Reading an antibody interface with a DUF465 protein

The target is a bacterial DUF465 domain-containing protein: MLGENHSLVHEFPEMKDKIAELAKTDDGFAEDMKTYDNLDKEIRKLELKDSPIDDGSMHQLKHDRSELKDSLHARLSD

The starting binder is an antibody Fv: VH: QVQLQQSGPRLVRPSQTLSLTCAISGDSVTNSRYAWSWIRQSPSRGLEWLGRTSYKSRWQNDYAVSVKSRITVNPDTSRNQFTLQLNSVTPEDTALYYCARLYKVVRAWLLDYWGQGTLVTVSS VL: QSALTQPASVSGSPGQSITISCTGTSSDVGNINSFTWYQQHPDKAPKVLLYYVNFQYSGVSSRFSGSKSGNTASLTISGLQAEDQADYHCSSLLSDTLLVFGGGTKLTVL

Structure prediction before any mutation:
Amino acid sequence: MLGENHSLVHEFPEMKDKIAELAKTDDGFAEDMKTYDNLDKEIRKLELKDSPIDDGSMHQLKHDRSELKDSLHARLSD
Amino acid sequence: QVQLQQSGPRLVRPSQTLSLTCAISGDSVTNSRYAWSWIRQSPSRGLEWLGRTSYKSRWQNDYAVSVKSRITVNPDTSRNQFTLQLNSVTPEDTALYYCARLYKVVRAWLLDYWGQGTLVTVSS
Amino acid sequence: QSALTQPASVSGSPGQSITISCTGTSSDVGNINSFTWYQQHPDKAPKVLLYYVNFQYSGVSSRFSGSKSGNTASLTISGLQAEDQADYHCSSLLSDTLLVFGGGTKLTVL
């Protein structure tokens, strides 16, 4: 898939082969990666709208994206 | 390919303990990525999440406030299953009981695989 | 009593779009982007459709979409089909450790 935003492959291009390997062999990683990419896409969509949601809701989304990114990176570093 | 298979009695008398078992295939009860939950459903109350057990360095349990004083969810690693025990049941505990795998995605919890359901009647 | 309120029933005709609401009645529910939607056909276990605002679970049709405004989540089914006739449940976190469901909504396809 072409990552035109902050997809996991765009964030960690040097780990592209490991990402592909884990996505094939680890169902939990694959689902978490899909969720991370969706979360990043949703945040970008909301940032492009006029007053789309309240500040508290946006902070929650961004915090969750960062937490999931760190979790995925930890799996890649194993 | 993950499958949850339920078993246990369908009739329980008031004041007794309701016990149900959920056997797991295609995954492990010790898989720290998931938690293992019980849910029930009745016409009057709809779906009610009852509680879960999960393994993260140690076994952890979380229970709904409405049943917390009466419920226990136990893993059985040797049989790759988990059980529900609900003490001191009344007719209001009559419901269709499900086990399900809980996938936590940051602050979103979802139940992706469900057992087939067990209708438990609490009656004299 | 449920922390999430859904209408008891909704109906629509094939090809139309319909929306089912789910409103939190506590501040904890209203402050969390954690709404999840399930579809349940008769005599079947629920199955997840959407989670975390508008994320489609694997294999779920794009006809199902979600949104949130304040403490109200909405499920929209576009291009309504006969097989969409089912019960629909929302859930959310009551706290970091407690999951709650709404009362459920019966969708009738006319």

The site is mostly helical and rich in acidic side chains. Binder residues are always marked VH or VL, unmarked residues are the target's, and numbering runs sequentially along each chain. At the start, VH R33 and VH R107 form salt bridges with D32 and D64, respectively, while VL Y52 and VL F55 lie against the surface around L39. Every structure and outcome here is predicted, and none comes from measurement. Each mutant is built on the running best and compared with it.

What follows from VH Y103->R with VL N33->F? The tyrosine touches E31 and hydrogen-bonds to D32; the asparagine touches L61 and hydrogen-bonds with S57 and Q60.

Result: The pair is predicted to diminish binding, and the starting design stays. No reliable pose emerges, so contacts cannot explain the loss or pin it on either edit.

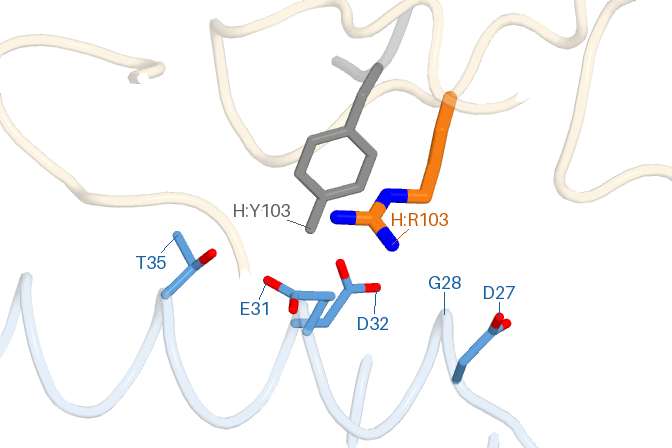
VH Y103->R is shown near E31 and D32, with the old side chain gray, the new one orange and target residues blue. Throughout, dashed lines are the polar contacts of just the one model drawn; a bond that most other predictions lack is treated as absent in the text.

What if VH Y103->R comes instead with VH R33->Y, which replaces the arginine paired with D32?

Result: Predicted affinity increases, and both edits enter the running best. The pose shifts: VH R103 takes over the D32 salt bridge, while VH Y33 rests on R75 and hydrogen-bonds to D78. VH Y34 now reaches D26, and VH R101 and VH Y113 reach D27, though VL N33 loses its bond to S57. The wider polar network probably accounts for the gain.

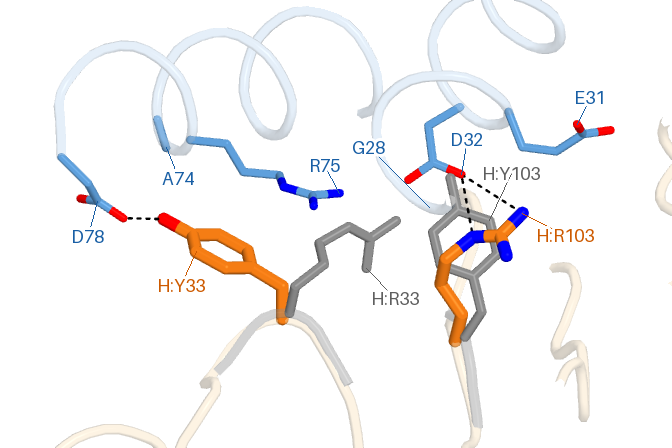
VH Y103->R and VH R33->Y appear with D32, R75 and D78, the earlier binder overlaid on the mutant's pose.

How do VH Y33->D and VL Y51->Q fare? The first tyrosine meets R75 and D78; the second, a framework residue, hydrogen-bonds to E31 and T35.

Result: The mutant is computed to be strongly unfavorable and cannot be placed with confidence. Aspartate might suit R75, but nearby D26 and D78 may repel it, and glutamine may fall short of the tyrosine's partners.

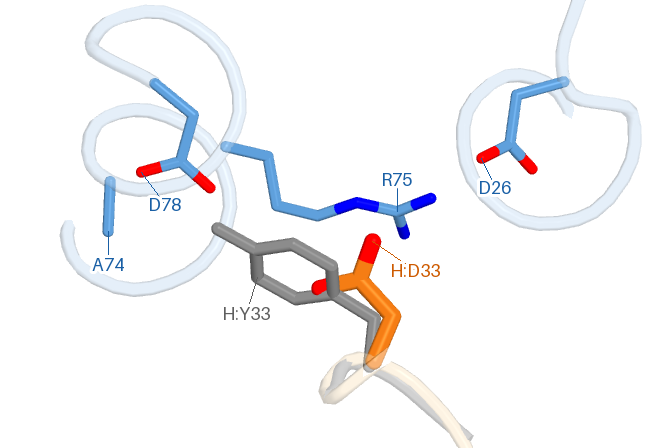
VH Y33->D is overlaid on the earlier pose beside D26, R75 and D78.

VH Y34 hydrogen-bonds to D26 and lies against G28, while VL S58 bonds to E31 through both backbone and side chain. What do VH Y34->Q and VL S58->W do?

Result: Predicted affinity decreases. The glutamine finds no lasting partner, and the tryptophan leans on K34 instead of bonding to E31. The new packing apparently fails to repay the lost hydrogen bonds, and VH R103 now sits near the like charge of R75.

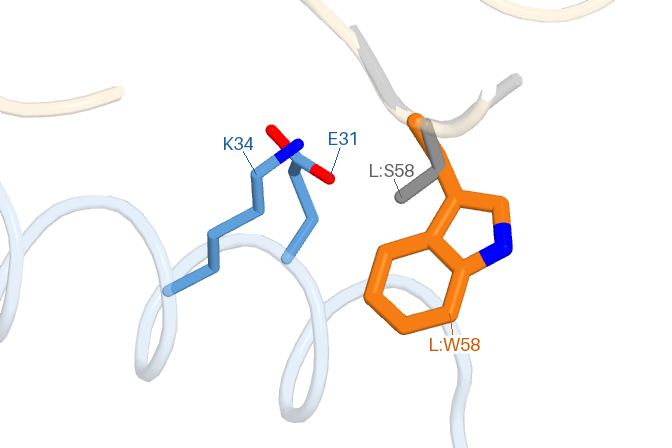
VL S58->W is shown with E31 and K34.

How do the conservative edits VH Y34->F and VL S58->T affect those same D26, G28 and E31 contacts?

Result: They are predicted to be severely damaging. Threonine keeps one bond to E31, but phenylalanine, lacking a hydroxyl, loses D26 and only grazes G28. That hydroxyl may matter greatly, although the threonine could share the blame.

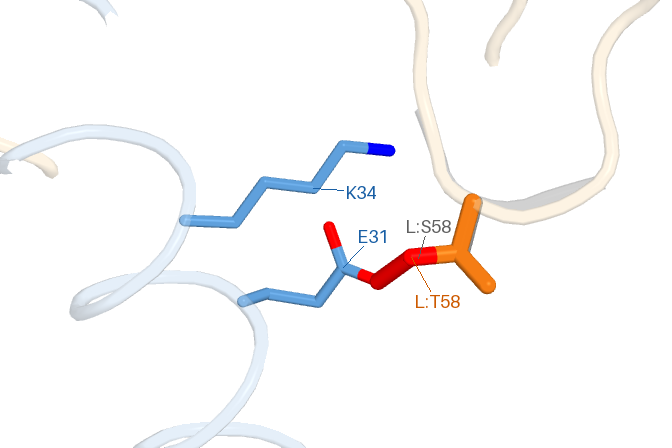
VL S58->T is shown beside E31 and K34.

VH R103 pairs with D32 and touches G28 and E31, and VH Y113 hydrogen-bonds to D27. What comes of VH R103->H with VH Y113->K?

Result: The pair is predicted to boost binding and is carried forward. Histidine holds D32 by a hydrogen bond and still touches G28, while lysine forms a salt bridge with D27. In effect, a positive charge moves across CDR-H3, plausibly to a better spot, with both acids still engaged.

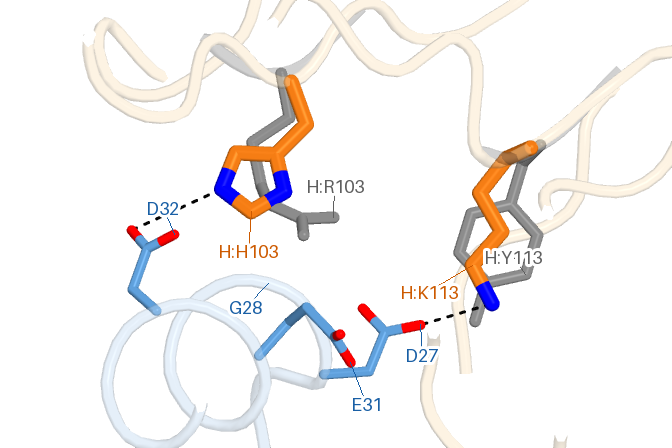
VH R103->H and VH Y113->K appear with D27, G28 and D32.

VH Y33 now hydrogen-bonds to D32 and rests on R75, whereas VH L110 has no stable target contact. What about VH Y33->R with VH L110->I?

Result: Predicted affinity decreases sharply. The restored arginine forms a salt bridge with D26 but lies against R75, and VL Y51 loses E31. Repulsion is a likely cause, since even this acidic surface carries positive charges.

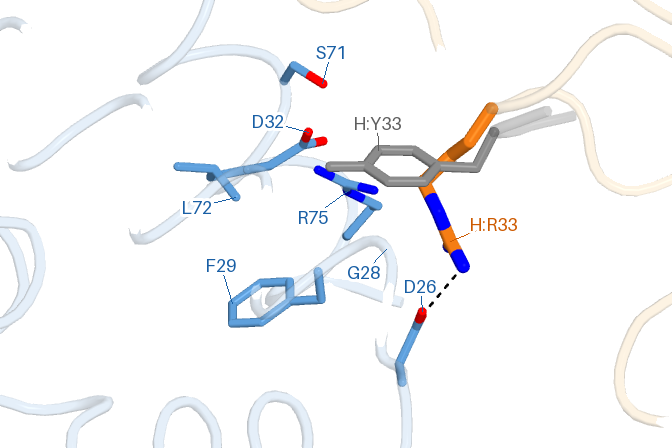
VH Y33->R is shown among D26, D32 and R75.

What happens when VH Y34->F, at the D26 and G28 contact, is joined by VL Q56->M, at a residue whose backbone bonds to K34?

Result: This mutant is computed to be highly unfavorable. Phenylalanine still touches G28 but makes neither of the tyrosine's hydrogen bonds, methionine scarcely reaches K34, and the bridge from VH K113 to D27 disappears. A second large loss involving this phenylalanine strengthens the case for the hydroxyl without isolating it.

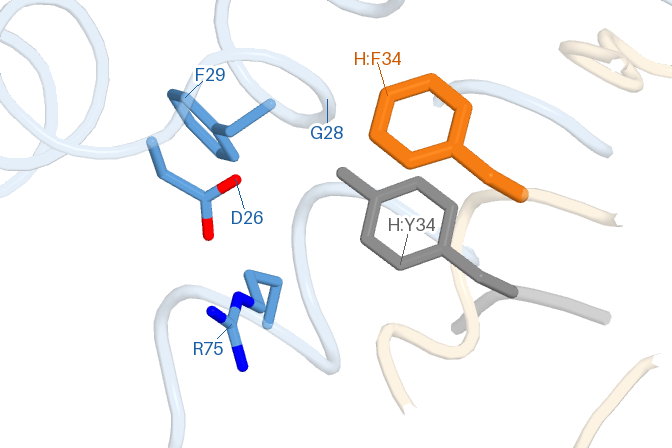
VH Y34->F is shown with D26 and G28.

VH R107 touches Q60 and forms a salt bridge with D64. How does VH R107->H fare alongside VL Q56->W, at the backbone contact with K34?

Result: The edits are predicted to diminish binding. Tryptophan preserves the backbone bond, while histidine offers D64 only a hydrogen bond. Giving up the charge pair seems the likelier cost.

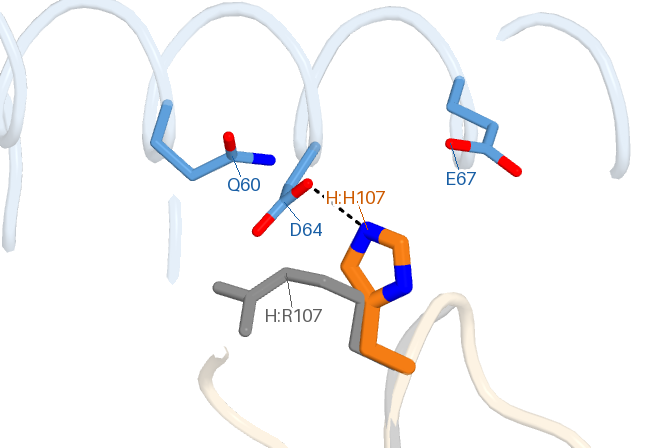
VH R107->H appears near Q60, D64 and E67.

What is the effect of VH Y33->L with VH V106->K? The tyrosine contacts D32 and R75, and the valine sits against D64 and L68.

Result: The combination is predicted to be very damaging, and its pose is uncertain. Leucine cannot supply the tyrosine's hydrogen bond, and lysine may fit poorly by the nonpolar L68, but both ideas are conjecture.

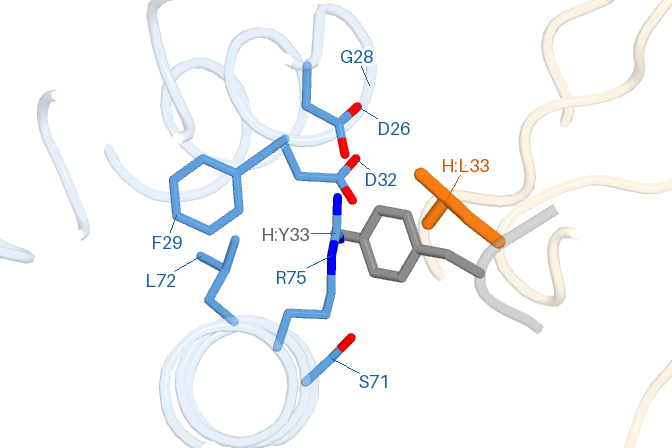
VH Y33->L is shown near D32 and R75.

VH K113 pairs with D27, while VL Y52 touches L39 and hydrogen-bonds to D64. Where do VH K113->G and VL Y52->R lead?

Result: They are predicted to be tolerated, with binding about unchanged, and the running best stays. Glycine gives up the D27 salt bridge, arginine makes one with D64, and VH Y34 gains a bond to R75. Gains and losses may cancel.

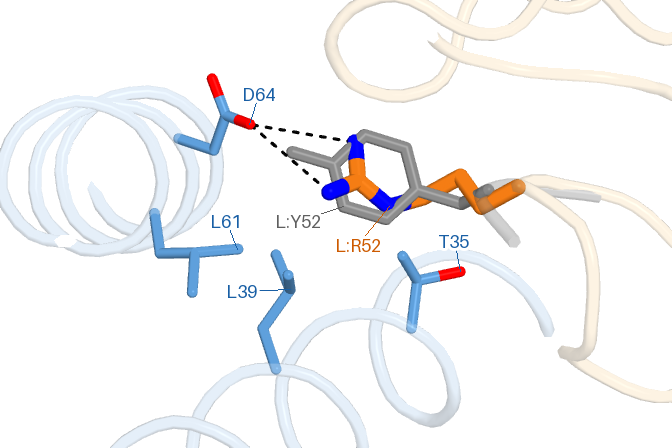
VL Y52->R is shown with L39, L61 and D64.

VL N33 now lacks a steady partner, and VL Y51 touches and hydrogen-bonds to E31 and T35. What do VL N33->F and VL Y51->L bring?

Result: This mutant is predicted to be advantageous and becomes the running best. Phenylalanine settles against S57, Q60 and L61, while leucine just brushes T35. VL N31 gains a hydrogen bond to Q60, and VH V106 and VH R107 add packing on E67 and D64. Closer contact along this helical stretch probably outweighs the lost bonds. The phenylalanine also appeared in the first mutant, so one losing pair need not rule out an edit.

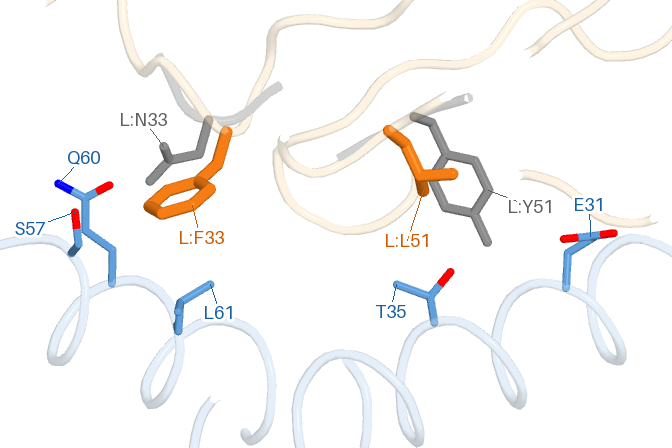
VL Y51->L and VL N33->F appear with T35, S57, Q60 and L61.

How does the design respond to VH R107->Y, at the D64 salt bridge, together with VL Y57->F, at a ring lying against E31?

Result: Predicted affinity decreases. Phenylalanine keeps the E31 contact, and the new tyrosine touches Q60 and D64, but the salt bridge goes, as does the bond from VL N31 to Q60. Packing seems a poor substitute for charge here.

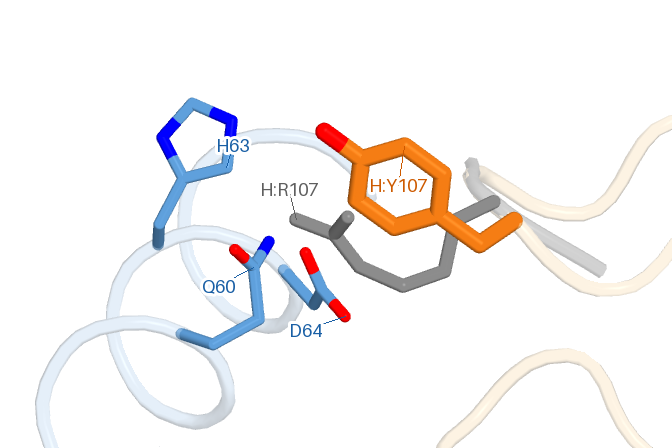
VH R107->Y is shown beside Q60, H63 and D64.

And VH R107->W with VL N31->F, which replace the residues bonded to D64 and Q60, respectively?

Result: The pair is computed to be unfavorable. Tryptophan only skims Q60, H63 and D64, and phenylalanine makes no lasting contact. All three mutants lacking this arginine lose ground, suggesting that D64 favors a positive partner there.

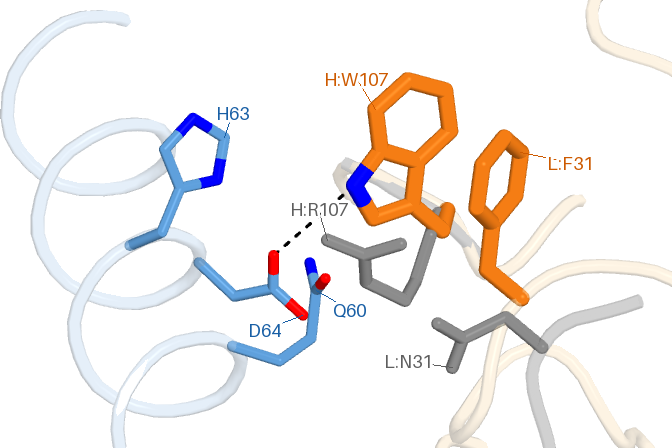
VH R107->W and VL N31->F appear with Q60, H63 and D64.

VH Y34 bonds to D26 and the G28 backbone, and VL F33 covers S57, Q60 and L61. What follows from VH Y34->D and VL F33->E?

Result: These edits are predicted to be damaging. Neither acid engages the target steadily, and contacts elsewhere with E67 and Q60 fade. Carboxylates probably replace these rings poorly on an already acidic surface.

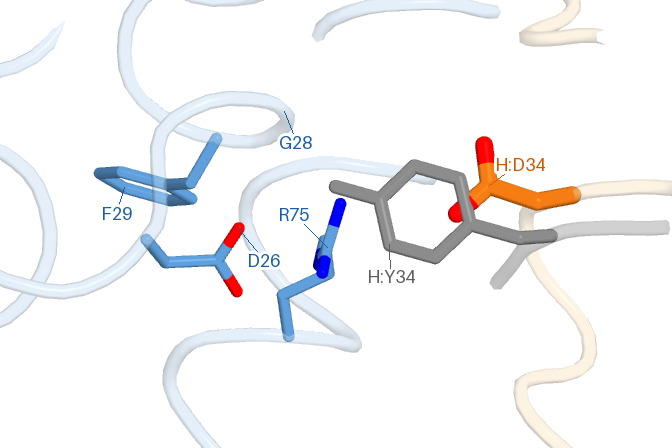
VH Y34->D is shown near D26, G28 and R75.

What if those same two rings, facing G28 and L61, undergo VH Y34->G and VL F33->R?

Result: Predicted affinity decreases steeply, and no dependable pose is found. Losing both aromatic contacts is a plausible cause, though there is no reliable interface to confirm it.

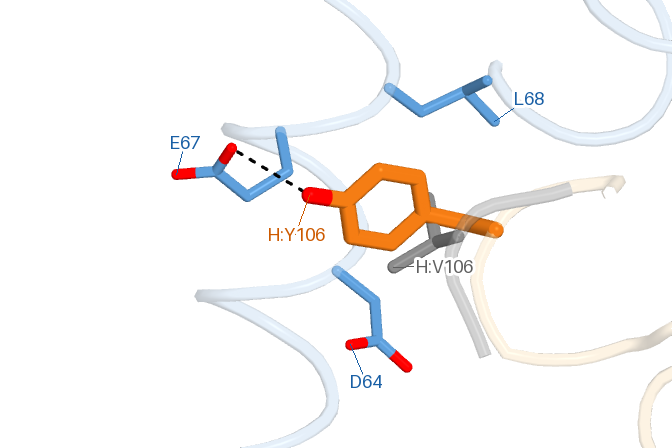
VH V106->Y is shown with D64, E67 and L68.

That view belongs to a separate mutant, made from the same running best just before the glycine and arginine pair. How do its edits, VH V106->Y and VL N31->D, fare? The valine nestles against D64, E67 and L68, and the asparagine hydrogen-bonds to Q60.

Result: They are predicted to diminish binding greatly. Tyrosine keeps D64 and E67 but loses L68, and aspartate hardly meets Q60. The valine's niche may prefer a compact nonpolar group, and Q60 a neutral amide.

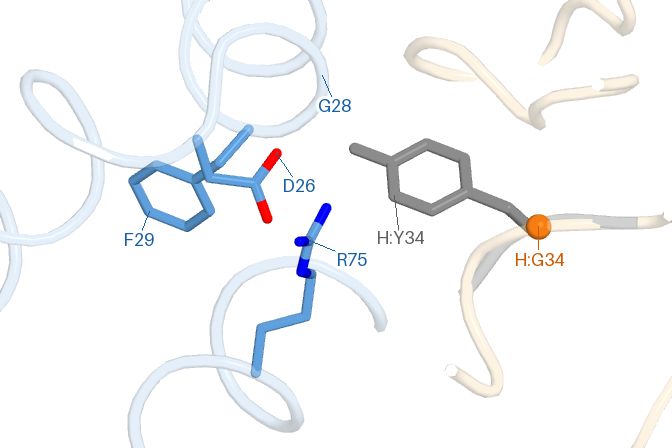
VH Y34->G is overlaid on the earlier pose beside D26, G28 and R75.

VL L51 lightly touches T35, while VL Y52 lies against T35, L39, L61 and D64 and hydrogen-bonds to D64. What do VL L51->F and VL Y52->K do?

Result: The mutant is computed to be strongly unfavorable. Phenylalanine rests on T35 and lysine pairs with D64, but the tyrosine's broad packing vanishes, and VH V105, VH R107 and VL N31 each lose a contact. Since arginine at VL 52 was tolerated in another setting, the cost may lie in this wider disturbance rather than in the charge.

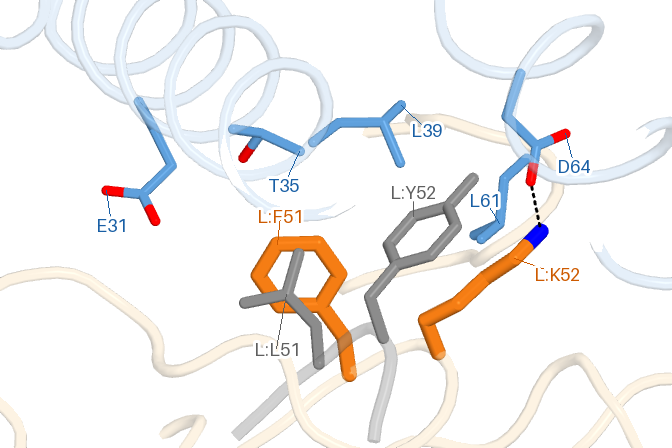
VL Y52->K and VL L51->F appear with T35, L39, L61 and D64.

The overall best carries VH R33->Y, VH Y103->H, VH Y113->K, VL N33->F and VL Y51->L. Its interface is confidently modelled, and it is predicted to bind far better than the start.

Its sequence is: VH: QVQLQQSGPRLVRPSQTLSLTCAISGDSVTNSYYAWSWIRQSPSRGLEWLGRTSYKSRWQNDYAVSVKSRITVNPDTSRNQFTLQLNSVTPEDTALYYCARLHKVVRAWLLDKWGQGTLVTVSS VL: QSALTQPASVSGSPGQSITISCTGTSSDVGNIFSFTWYQQHPDKAPKVLLLYVNFQYSGVSSRFSGSKSGNTASLTISGLQAEDQADYHCSSLLSDTLLVFGGGTKLTVL

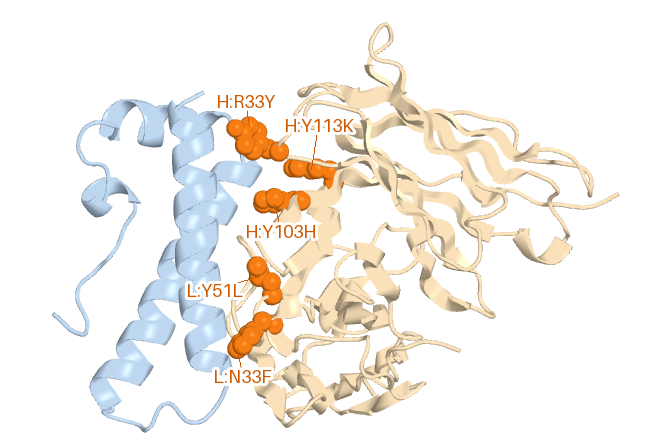
The whole complex is shown with the target pale blue, the binder pale orange and side chains that differ from the start as orange spheres.

Because edits come in pairs, the preferences of single positions remain inferences. The predictions favor positive side chains aimed at particular acids: VH R107 at D64, and VH R101 and VH K113 at D27, although the lysine can be traded away alongside another edit. They favor hydrogen-bonding rings nearby, with VH Y34 at D26 and G28, VH Y33 at R75 and D78, and VH H103 at D32. Along the helices, the favored design places compact VH V105 and VH V106 by L68 and aromatic VL F33, VL Y52 and VL F55 over L61, L39 and T35, while small polar VL N31 and VL S58 bond to Q60 and E31.

The predictions disfavor adding acids to the interface, placing a positive charge against R75, removing the VH Y34 hydroxyl, enlarging VH V106, and exchanging the VH R107 salt bridge for an aromatic ring.